# Fitting a nanobody to an acidic, methionine-bearing helix

The most distinctive residue of this site is a methionine that sits, greasy and exposed, among glutamates on a bacterial helix. The target is a PCRF domain-containing protein; domains of this family occur in peptide chain release factors. The binder is a nanobody. All structures and all shifts in binding described here were computed, not measured.

Target sequence: RYDELNELLSDPDVVSDPKRLRALSKEQSGITAPVETYREYKNVNEQINETKDLLGEKLDDEMREMAKEVFAELQKEKADLEERLKLLL

Starting nanobody sequence: DVQLVESGGGLVQAGGSLRVSCAASGRTDSIRIMGWFRQAPGKEREFVAAILWGGGSTYYADSVKGRFTISRDSAKNTVYLQMNSLKPEDTAVYYCAAIDRRRVGPANRPSSYDYWGQGTQVTVSS

The two are predicted to dock like this:
């Protein structure tokens, strides 16, 4: 529905109709933040899995340490997004 | 889109020092890692140094450890490479590069990097 609303709000026939534009804009504002936050959450989870896979490969010591720090950053980002989702839902 | 512009290259005598800069613009909040690479004529692009954008941790190729320092100025979205005790074998085009925060890959591989600058020439005379 989110992608559909964005397309509708850009449609010239929709933007010329004040009642329809207002109704669609109100619906979009109610779901934009949760949808965007959930997409970020999914992306962070994918990156966590990819970083686990990278750490399972043969890396030199410095690249392994860098990957571990990236992993720690991603875990923090995941936790922050989980808190944001609790507030939005 | 991130745009990277290097500056500060030039000619320096062996044993000397030079600082190169990389200014980032555009969606700089999408950067995970900034790195420096170099390429001498007839050779492949070689990893020099990387810095973790958020935490500031730094990593170096063995060939430059103790001589080069990567740092950043987060207020200016700029990364620096301080090169001390320069040798003729440090002569190369130096490239700034960035890994998008949505990407995962080893920082010492050019294929991990999504954004590249145009390069700045560093020449070390004997």
């Amino acid at each position: 529905r989110y992608d559909e609303l964005n397309e509708l709000l850009s449609d010239p026939d929709v933007v010329s109709d004040p009642k329809r534009l207002r109704a669609l804009s109100k619906e979009q504002s109610g779901i934009t933040a949760p949808v965007e936050t959930y997409r970020e959450y999914k992306n962070v989870n994918e990156q966590i899995n990819e970083t686990k896979d990278l750490l399972g490969e043969k890396l030199d010591d410095e690249m392994r340490e860098m990957a571990k720090e990236v992993f720690a950053e991603l875990q923090k980002e995941k936790a922050d997004l989980e808190e944001r989702l609790k507030l939005l839902l | 889109d991130v745009q990277l512009v290097e500056s500060g290259g030039g000619l320096v005598q062996a044993g000397g020092s030079l600082r190169v800069s990389c200014a980032a613009s555009g969606r700089t909040d999408s950067i995970r890692i900034m790195g420096w690479f170099r390429q001498a004529p007839g050779k492949e692009r070689e990893f020099v140094a990387a810095i973790l954008w958020g935490g500031g941790s730094t990593y170096y190729a063995d060939s430059v450890k103790g001589r080069f320092t990567i740092s950043r100025d987060s207020a200016k979205n700029t990364v620096y490479l301080q090169m001390n005790s320069l040798k003729p074998e440090d002569t190369a085009v130096y490239y700034c590069a960035a890994i998008d925060r949505r990407r995962v890959g080893p920082a010492n591989r050019p294929s991990s990097y999504d954004y590249w600058g145009q390069g700045t020439q560093v020449t070390v005379s004997s």

## The site and the starting interface

Both chains are numbered sequentially from their first residue. The methionine is the target's Met66, with Met63 one turn away and Glu62, Glu69, Glu73 and Glu77 along the same stretch. In the starting model, the binder's Ile33 (CDR1) and Tyr59 (CDR2) covered Met66, while Arg32 (CDR1) paired with Glu73 and Glu77. CDR3 reached the target's other helix at Gln47, Glu50, Thr51 and Leu54. Each design below was built on the best design so far and compared with it, and its mutations were kept only if binding was predicted to improve.

## Around the methionines and Gln47

A50I and Y59F in CDR2, combined with N108R in CDR3, appeared strongly detrimental to binding in the prediction. Ala50 had grazed Met66, Tyr59 had hydrogen-bonded to Glu69 and the backbone of Met66, and Asn108 had rested on Met63. The model gave no reliable placement for the new side chains. Losing tyrosine's hydroxyl may have hurt, but the three mutations cannot be separated here.

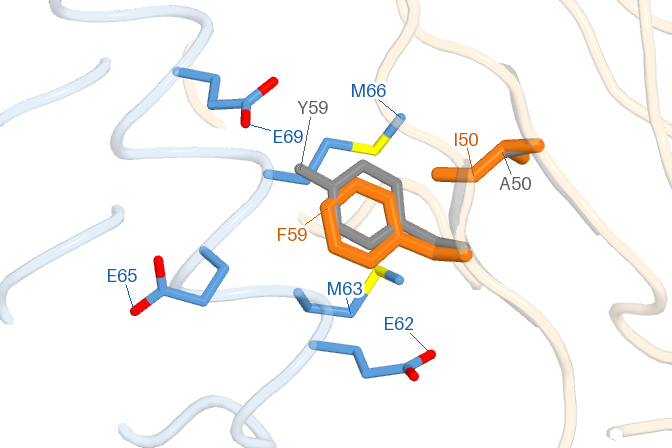
Close-up of Y59F and A50I laid onto the earlier pose, with old side chains gray, new ones orange and target residues, including Met66 and Glu69, blue. Here and below, any dashes link polar atoms that lie close in one sampled model; a bond that most other predictions lack is treated as absent in the text.

Tried V104A in CDR3; binding to the target rose, per model, and the mutation was carried forward. Val104 had touched Gln47, Glu50 and Thr51, whereas Ala104 kept only Gln47. Nearby, the backbone of Arg102 gained a hydrogen bond to Asn43, though Tyr59 lost its bond to Met66's backbone. The smaller side chain possibly let the loop fit better.

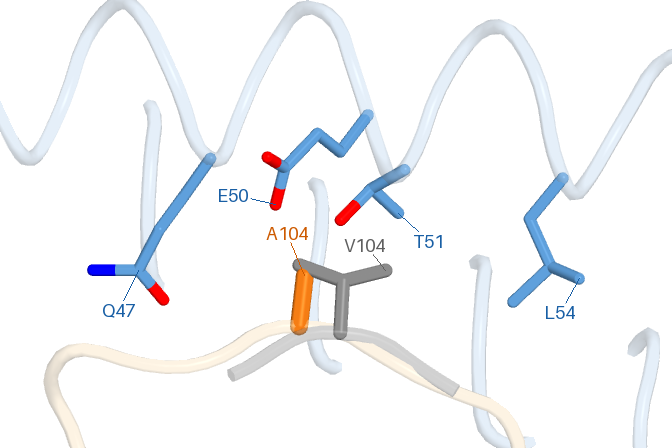
Close-up of V104A with target residues Gln47, Glu50, Thr51 and Leu54.

## The arginines of CDR1 and CDR3

One would have expected the variant with R32F, R102N and R109H, compared with the best design so far, to bind the target much more weakly. Arg32 had paired with Glu73 and Glu77 and lain against Val70; Arg102 had met Asn43; Arg109 had no lasting contact. The new interface could not be modelled reliably. Phenylalanine cannot replace arginine's charge beside two glutamates, a likely but unisolated cause.

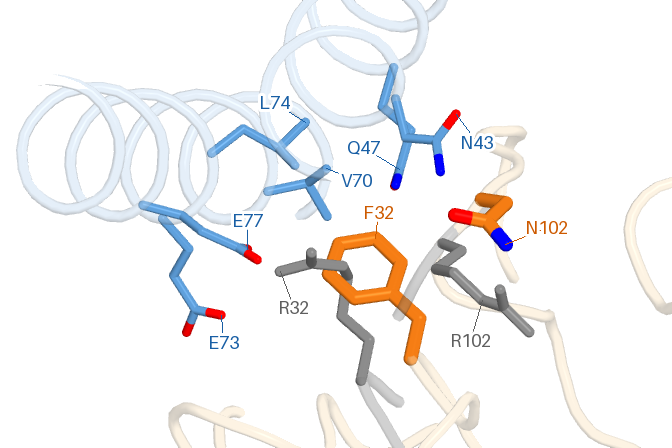
Close-up of R32F and R102N with target residues including Asn43, Glu73 and Glu77.

R102H alone appeared inconsequential for binding, as predicted by the model, and was not kept. His102 still lay against Asn43, and its backbone still hydrogen-bonded there. Since that bond does not depend on the side chain, the swap probably cost little.

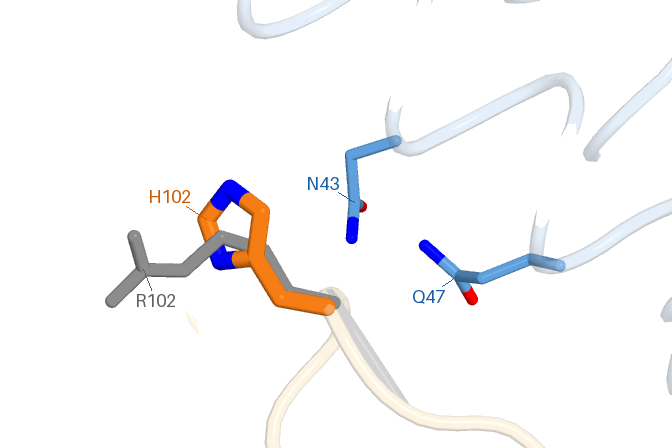
Close-up of R102H with target residues Asn43 and Gln47.

Tried R101Q, also in CDR3; binding to the target dropped, per model, so Arg101 stayed. It had formed a salt bridge with Glu77 and a backbone hydrogen bond to Gln47. The glutamine's position was uncertain, but being uncharged it could not restore the salt bridge, which may explain the loss.

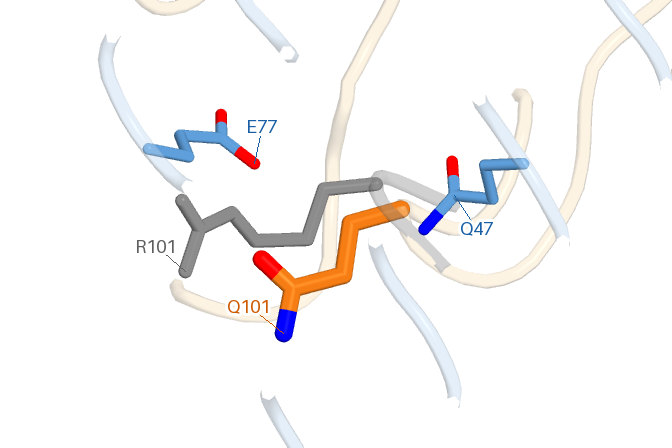
Close-up of R101Q with target residues Gln47 and Glu77.

One would have expected the A107P variant to bind about as tightly as the best design so far, and it was set aside. Ala107 had touched Met63; Pro107 touched both Met63 and Met66, and the backbone of Arg102 added a bond to Gln47. The contacts do not explain why these additions brought no predicted gain.

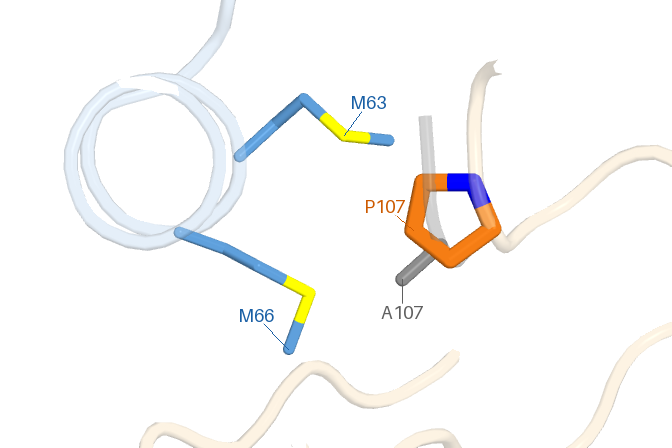
Close-up of A107P with target residues Met63 and Met66.

## CDR2 and CDR3 across the helix

L52Y and G55N in CDR2, with A104K in CDR3, appeared strongly detrimental to predicted binding. Leu52 had lain along Glu69 and Glu73, Gly55 had skimmed Glu73, and Ala104 had sat on Gln47. No trustworthy arrangement emerged for the replacements. All three are larger, so crowding is a plausible cause, though which one mattered is unknown.

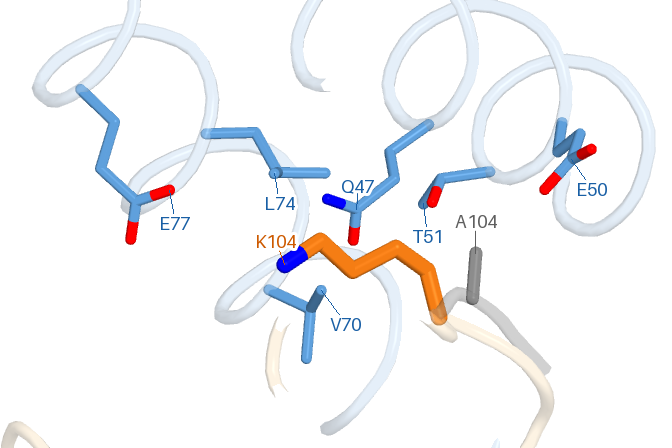
Close-up of A104K laid onto the earlier pose, with target residues including Gln47, Glu50 and Thr51.

Tried N108R by itself; binding to the target dropped sharply, per model, and Asn108 was retained. Asn108 had rested on Met63, and the arginine could not be placed with confidence. A longer, charged side chain probably suits this greasy spot poorly. This mutation alone was therefore predicted to be very harmful, which says nothing against its two earlier partners.

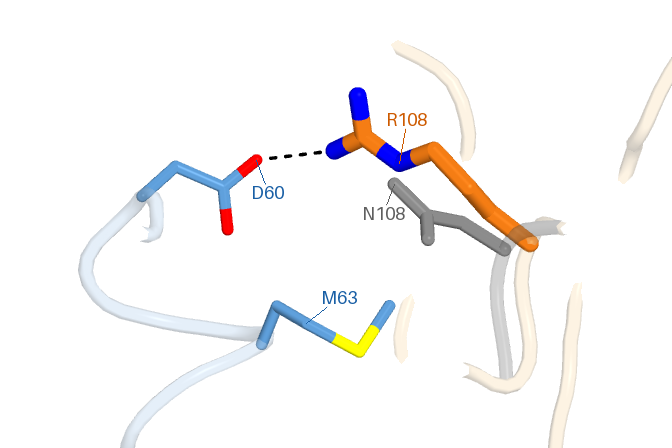
Close-up of N108R with target residues Asp60 and Met63.

One would have expected the A50T variant, compared with the best design so far, to bind the target more weakly; Ala50 stayed. Ala50 had only grazed Met66, while Thr50 made fuller contact. That extra contact does not explain the loss, although the added bulk and polarity may be unwelcome beside methionine.

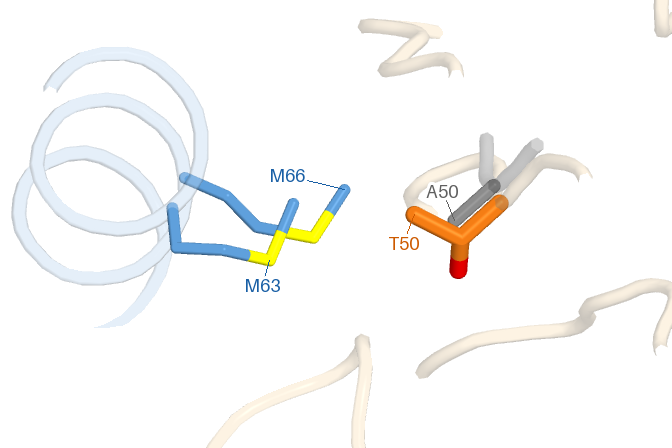
Close-up of A50T with target residues Met63 and Met66.

R103N, A107F and N108F, all in CDR3, together appeared detrimental to binding in the prediction and were dropped. Position 103 still only brushed Gln47. Phe107 covered Met63 and Met66, Phe108 reached Leu59 and Met63, and Arg102's backbone bonded to Gln47. However, Arg32 lost Val70, and the binder's Asp62 came close to the target's Asp60. Repulsion between those like charges may have offset the aromatic contacts.

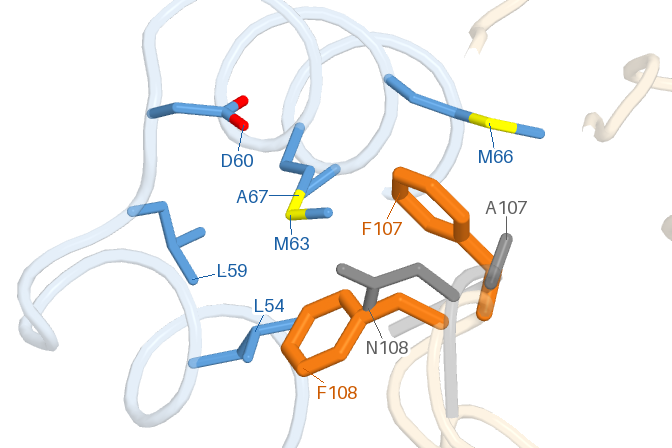
Close-up of A107F and N108F with target residues including Leu59, Asp60, Met63 and Met66.

Tried G55E and Y59R in CDR2 with R109L in CDR3; binding to the target dropped, per model, and none was kept. Tyr59 had covered Glu62 and Met63. Arg59 covered these and Met66, formed a salt bridge with Glu69, and bonded through its side chain to Glu62's backbone. Arg103's backbone also gained Gln47, but Ala107 lost Met63, and position 109 remained out of contact. Glu55 lay near Glu73, where like charges may have repelled.

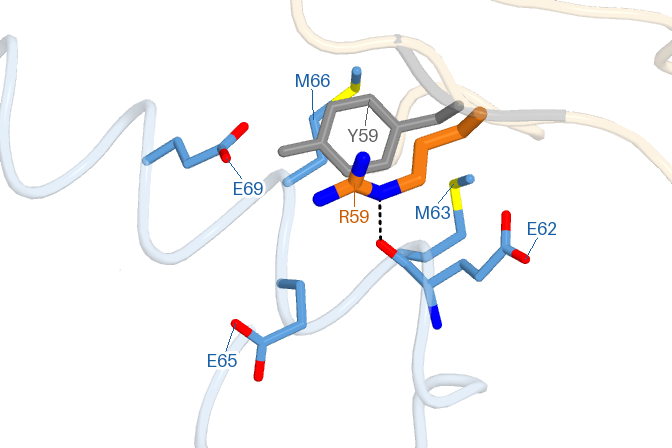
Close-up of Y59R with target residues including Glu62, Met63, Met66 and Glu69.

## The CDR2 tip and Glu73

One would have expected the G54P variant to bind the target more weakly than the best design so far, and Gly54 was restored. Gly54 had skimmed Glu73; Pro54 made no lasting contact. Leu52 also lost Glu73, and Arg102's backbone bond moved from Asn43 to Gln47. Proline's rigidity may have disturbed the loop.

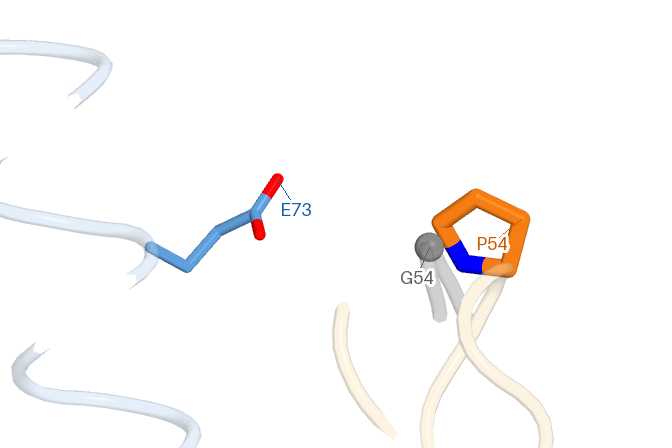
Close-up of G54P with target residue Glu73.

L52V appeared inconsequential for predicted binding and was not adopted. Leu52 had touched Glu69 and Glu73; Val52 touched Met66, Glu69 and Val70. The backbones of Gly56 and Ser57 gained hydrogen bonds to Glu69, while Ala107 lost Met63. Swapping one greasy side chain for another may have left gains and losses balanced.

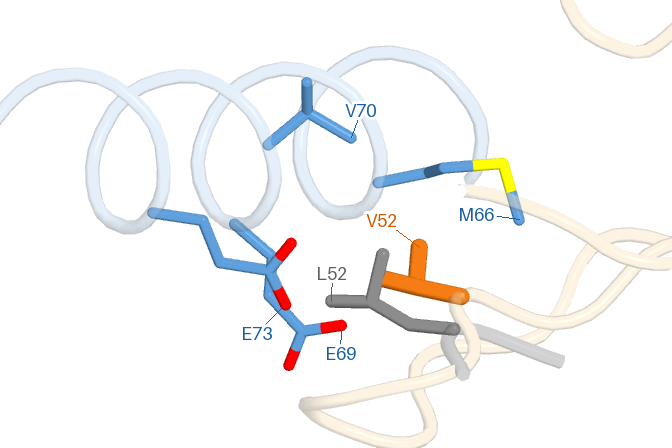
Close-up of L52V with target residues Met66, Glu69, Val70 and Glu73.

Tried L52H, G55H and Y59H, all in CDR2; binding to the target dropped sharply, per model, and all were discarded. Leu52 had covered Glu69 and Glu73, Gly55 had skimmed Glu73, and Tyr59 had covered Glu62 and Met63. The altered loop had no dependable pose. Histidine is more polar than leucine and smaller than tyrosine, which may have weakened the cover, but no single change can be blamed.

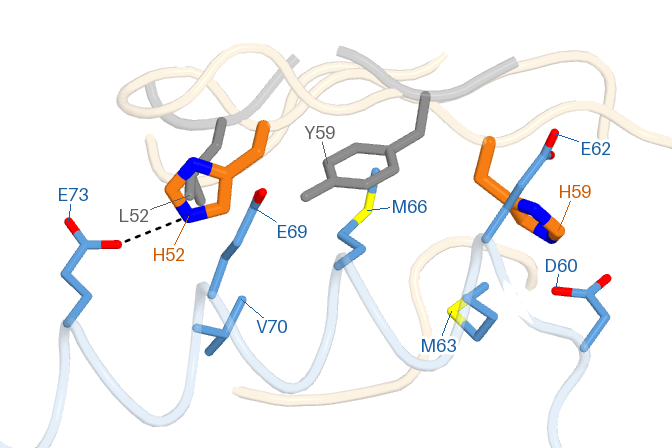
Close-up of Y59H and L52H with target residues including Met63, Met66, Glu69 and Glu73.

## Polar contacts with Glu57, Glu69 and Glu73

One would have expected the variant with M34V (CDR1), L52N (CDR2) and P106R (CDR3) to bind the target more tightly than the best design so far; all three were carried forward. Residue 34 touched nothing on the target before or after. Asn52 hydrogen-bonded to Glu69 and Glu73, while Arg106 kept Pro106's contact with Leu54 and added a salt bridge with Glu57. Ser57's backbone gained Glu69 and Ala104 gained Glu50, though Ala107 lost Met63. Polar and positive side chains plausibly suit these acids, but the shares are unknown.

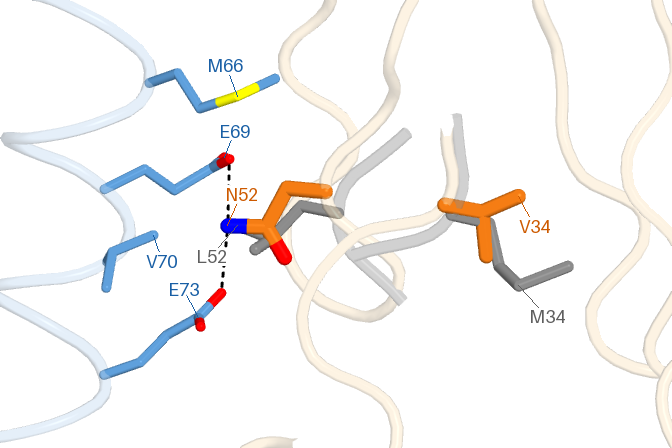
Close-up of L52N and M34V with target residues Met66, Glu69, Val70 and Glu73.

G54N in CDR2, with R109N and S112L in CDR3, appeared beneficial to binding, again by prediction, and all three were kept. Asn54 merely skimmed Glu73, as Gly54 had, and positions 109 and 112 stayed clear of the target. Elsewhere, Tyr59 regained Met66, Arg103's backbone bonded to Gln47, and Arg106 reached Met63, while Ala104 lost Glu50. The mutated residues' own contacts do not explain the gain; an indirect effect on the loops is possible.

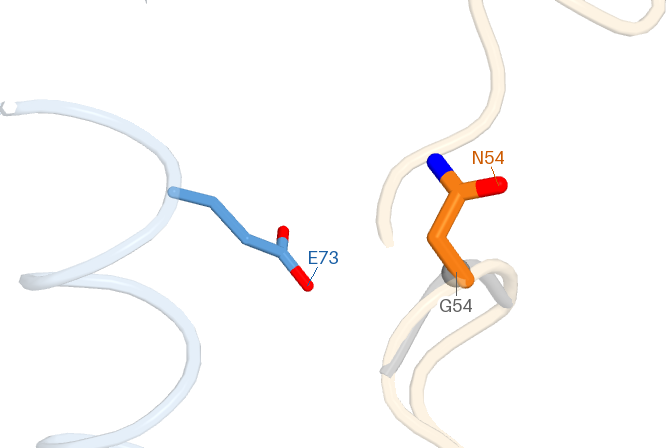
Close-up of G54N with target residue Glu73.

Tried N52W and G55D in CDR2 with A104V in CDR3; binding to the target dropped sharply, per model, and the previous residues stayed. Asn52 had bonded to Glu69 and Glu73, Gly55 had skimmed both, and Ala104 had sat on Gln47. The model could not settle the new interface. Asp55 would add negative charge near two glutamates, one possible cause among three changes.

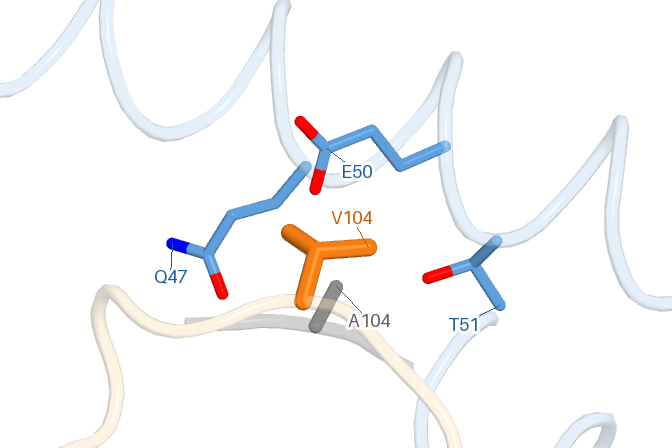
Close-up of A104V laid onto the earlier pose, with target residues Gln47, Glu50 and Thr51.

One would have expected the variant with I33Y (CDR1), G56N (CDR2) and R102L (CDR3) to bind the target much more weakly than the best design so far; it was rejected. Ile33 had covered Met66; Tyr33 covered Met66 and Val70 and bonded through its side chain to Met66's backbone. Asn56's backbone gained Glu69. Leu102, however, lost Arg102's contacts with Asn43, and the backbone bonds from Tyr60 to Glu62 and Arg103 to Gln47 disappeared, as did Ala104's contact with Gln47. Those losses may have outweighed the gains.

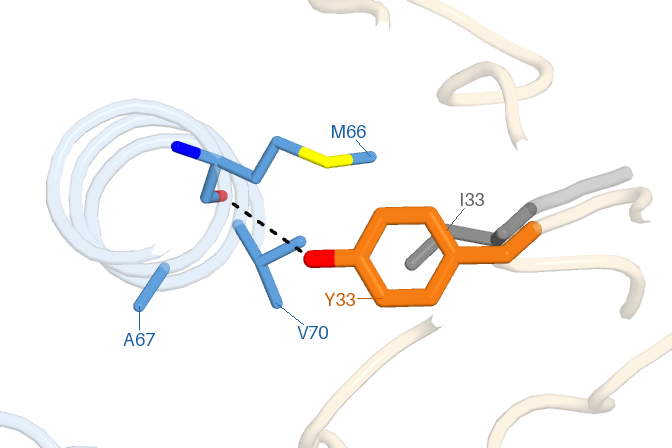
Close-up of I33Y with target residues Met66, Ala67 and Val70.

## The final complex

The overall best design carried M34V, L52N, G54N, V104A, P106R, R109N and S112L. It was predicted to bind far better than the starting nanobody, with a confidently modelled interface.

Final nanobody sequence: DVQLVESGGGLVQAGGSLRVSCAASGRTDSIRIVGWFRQAPGKEREFVAAINWNGGSTYYADSVKGRFTISRDSAKNTVYLQMNSLKPEDTAVYYCAAIDRRRAGRANNPSLYDYWGQGTQVTVSS

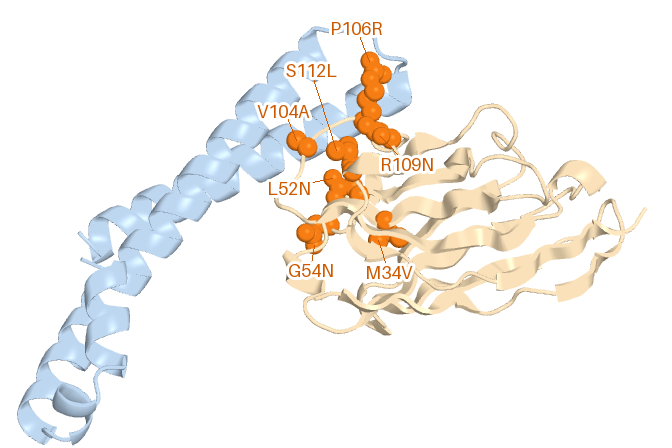
The whole final complex, with the target pale blue, the binder pale orange and the side chains that differ from the start shown as orange spheres.

## What this target wants from a binder

The predictions favor a binder that covers the methionines and answers the surrounding acids. At position 101, arginine was preferred to glutamine, consistent with a need for positive charge. Arg32 and Arg106 also pair with glutamates in the final model, though neither position was tested alone. At 52, valine matched leucine and asparagine arrived in an improved set, while tyrosine, histidine and tryptophan appeared only in sets predicted to be far worse.

Near the methionines, the predictions favor Ile33, a small Ala50 and Tyr59, although replacements for Ile33 and Tyr59 were tried only in combinations. Asn108 should not become arginine. Position 107 tolerated proline. Alanine beat valine at 104, against Gln47, and histidine was tolerated at 102, where the backbone bond to Asn43 survived.

In the CDR2 tip, proline at 54 is best avoided. Gly55 is the cautious choice, since every set that changed it lost predicted binding, and acidic residues there would face Glu69 and Glu73. The gains that came with changes at 34, 109 and 112 remain unassigned, because those residues do not touch the target and were never tested alone.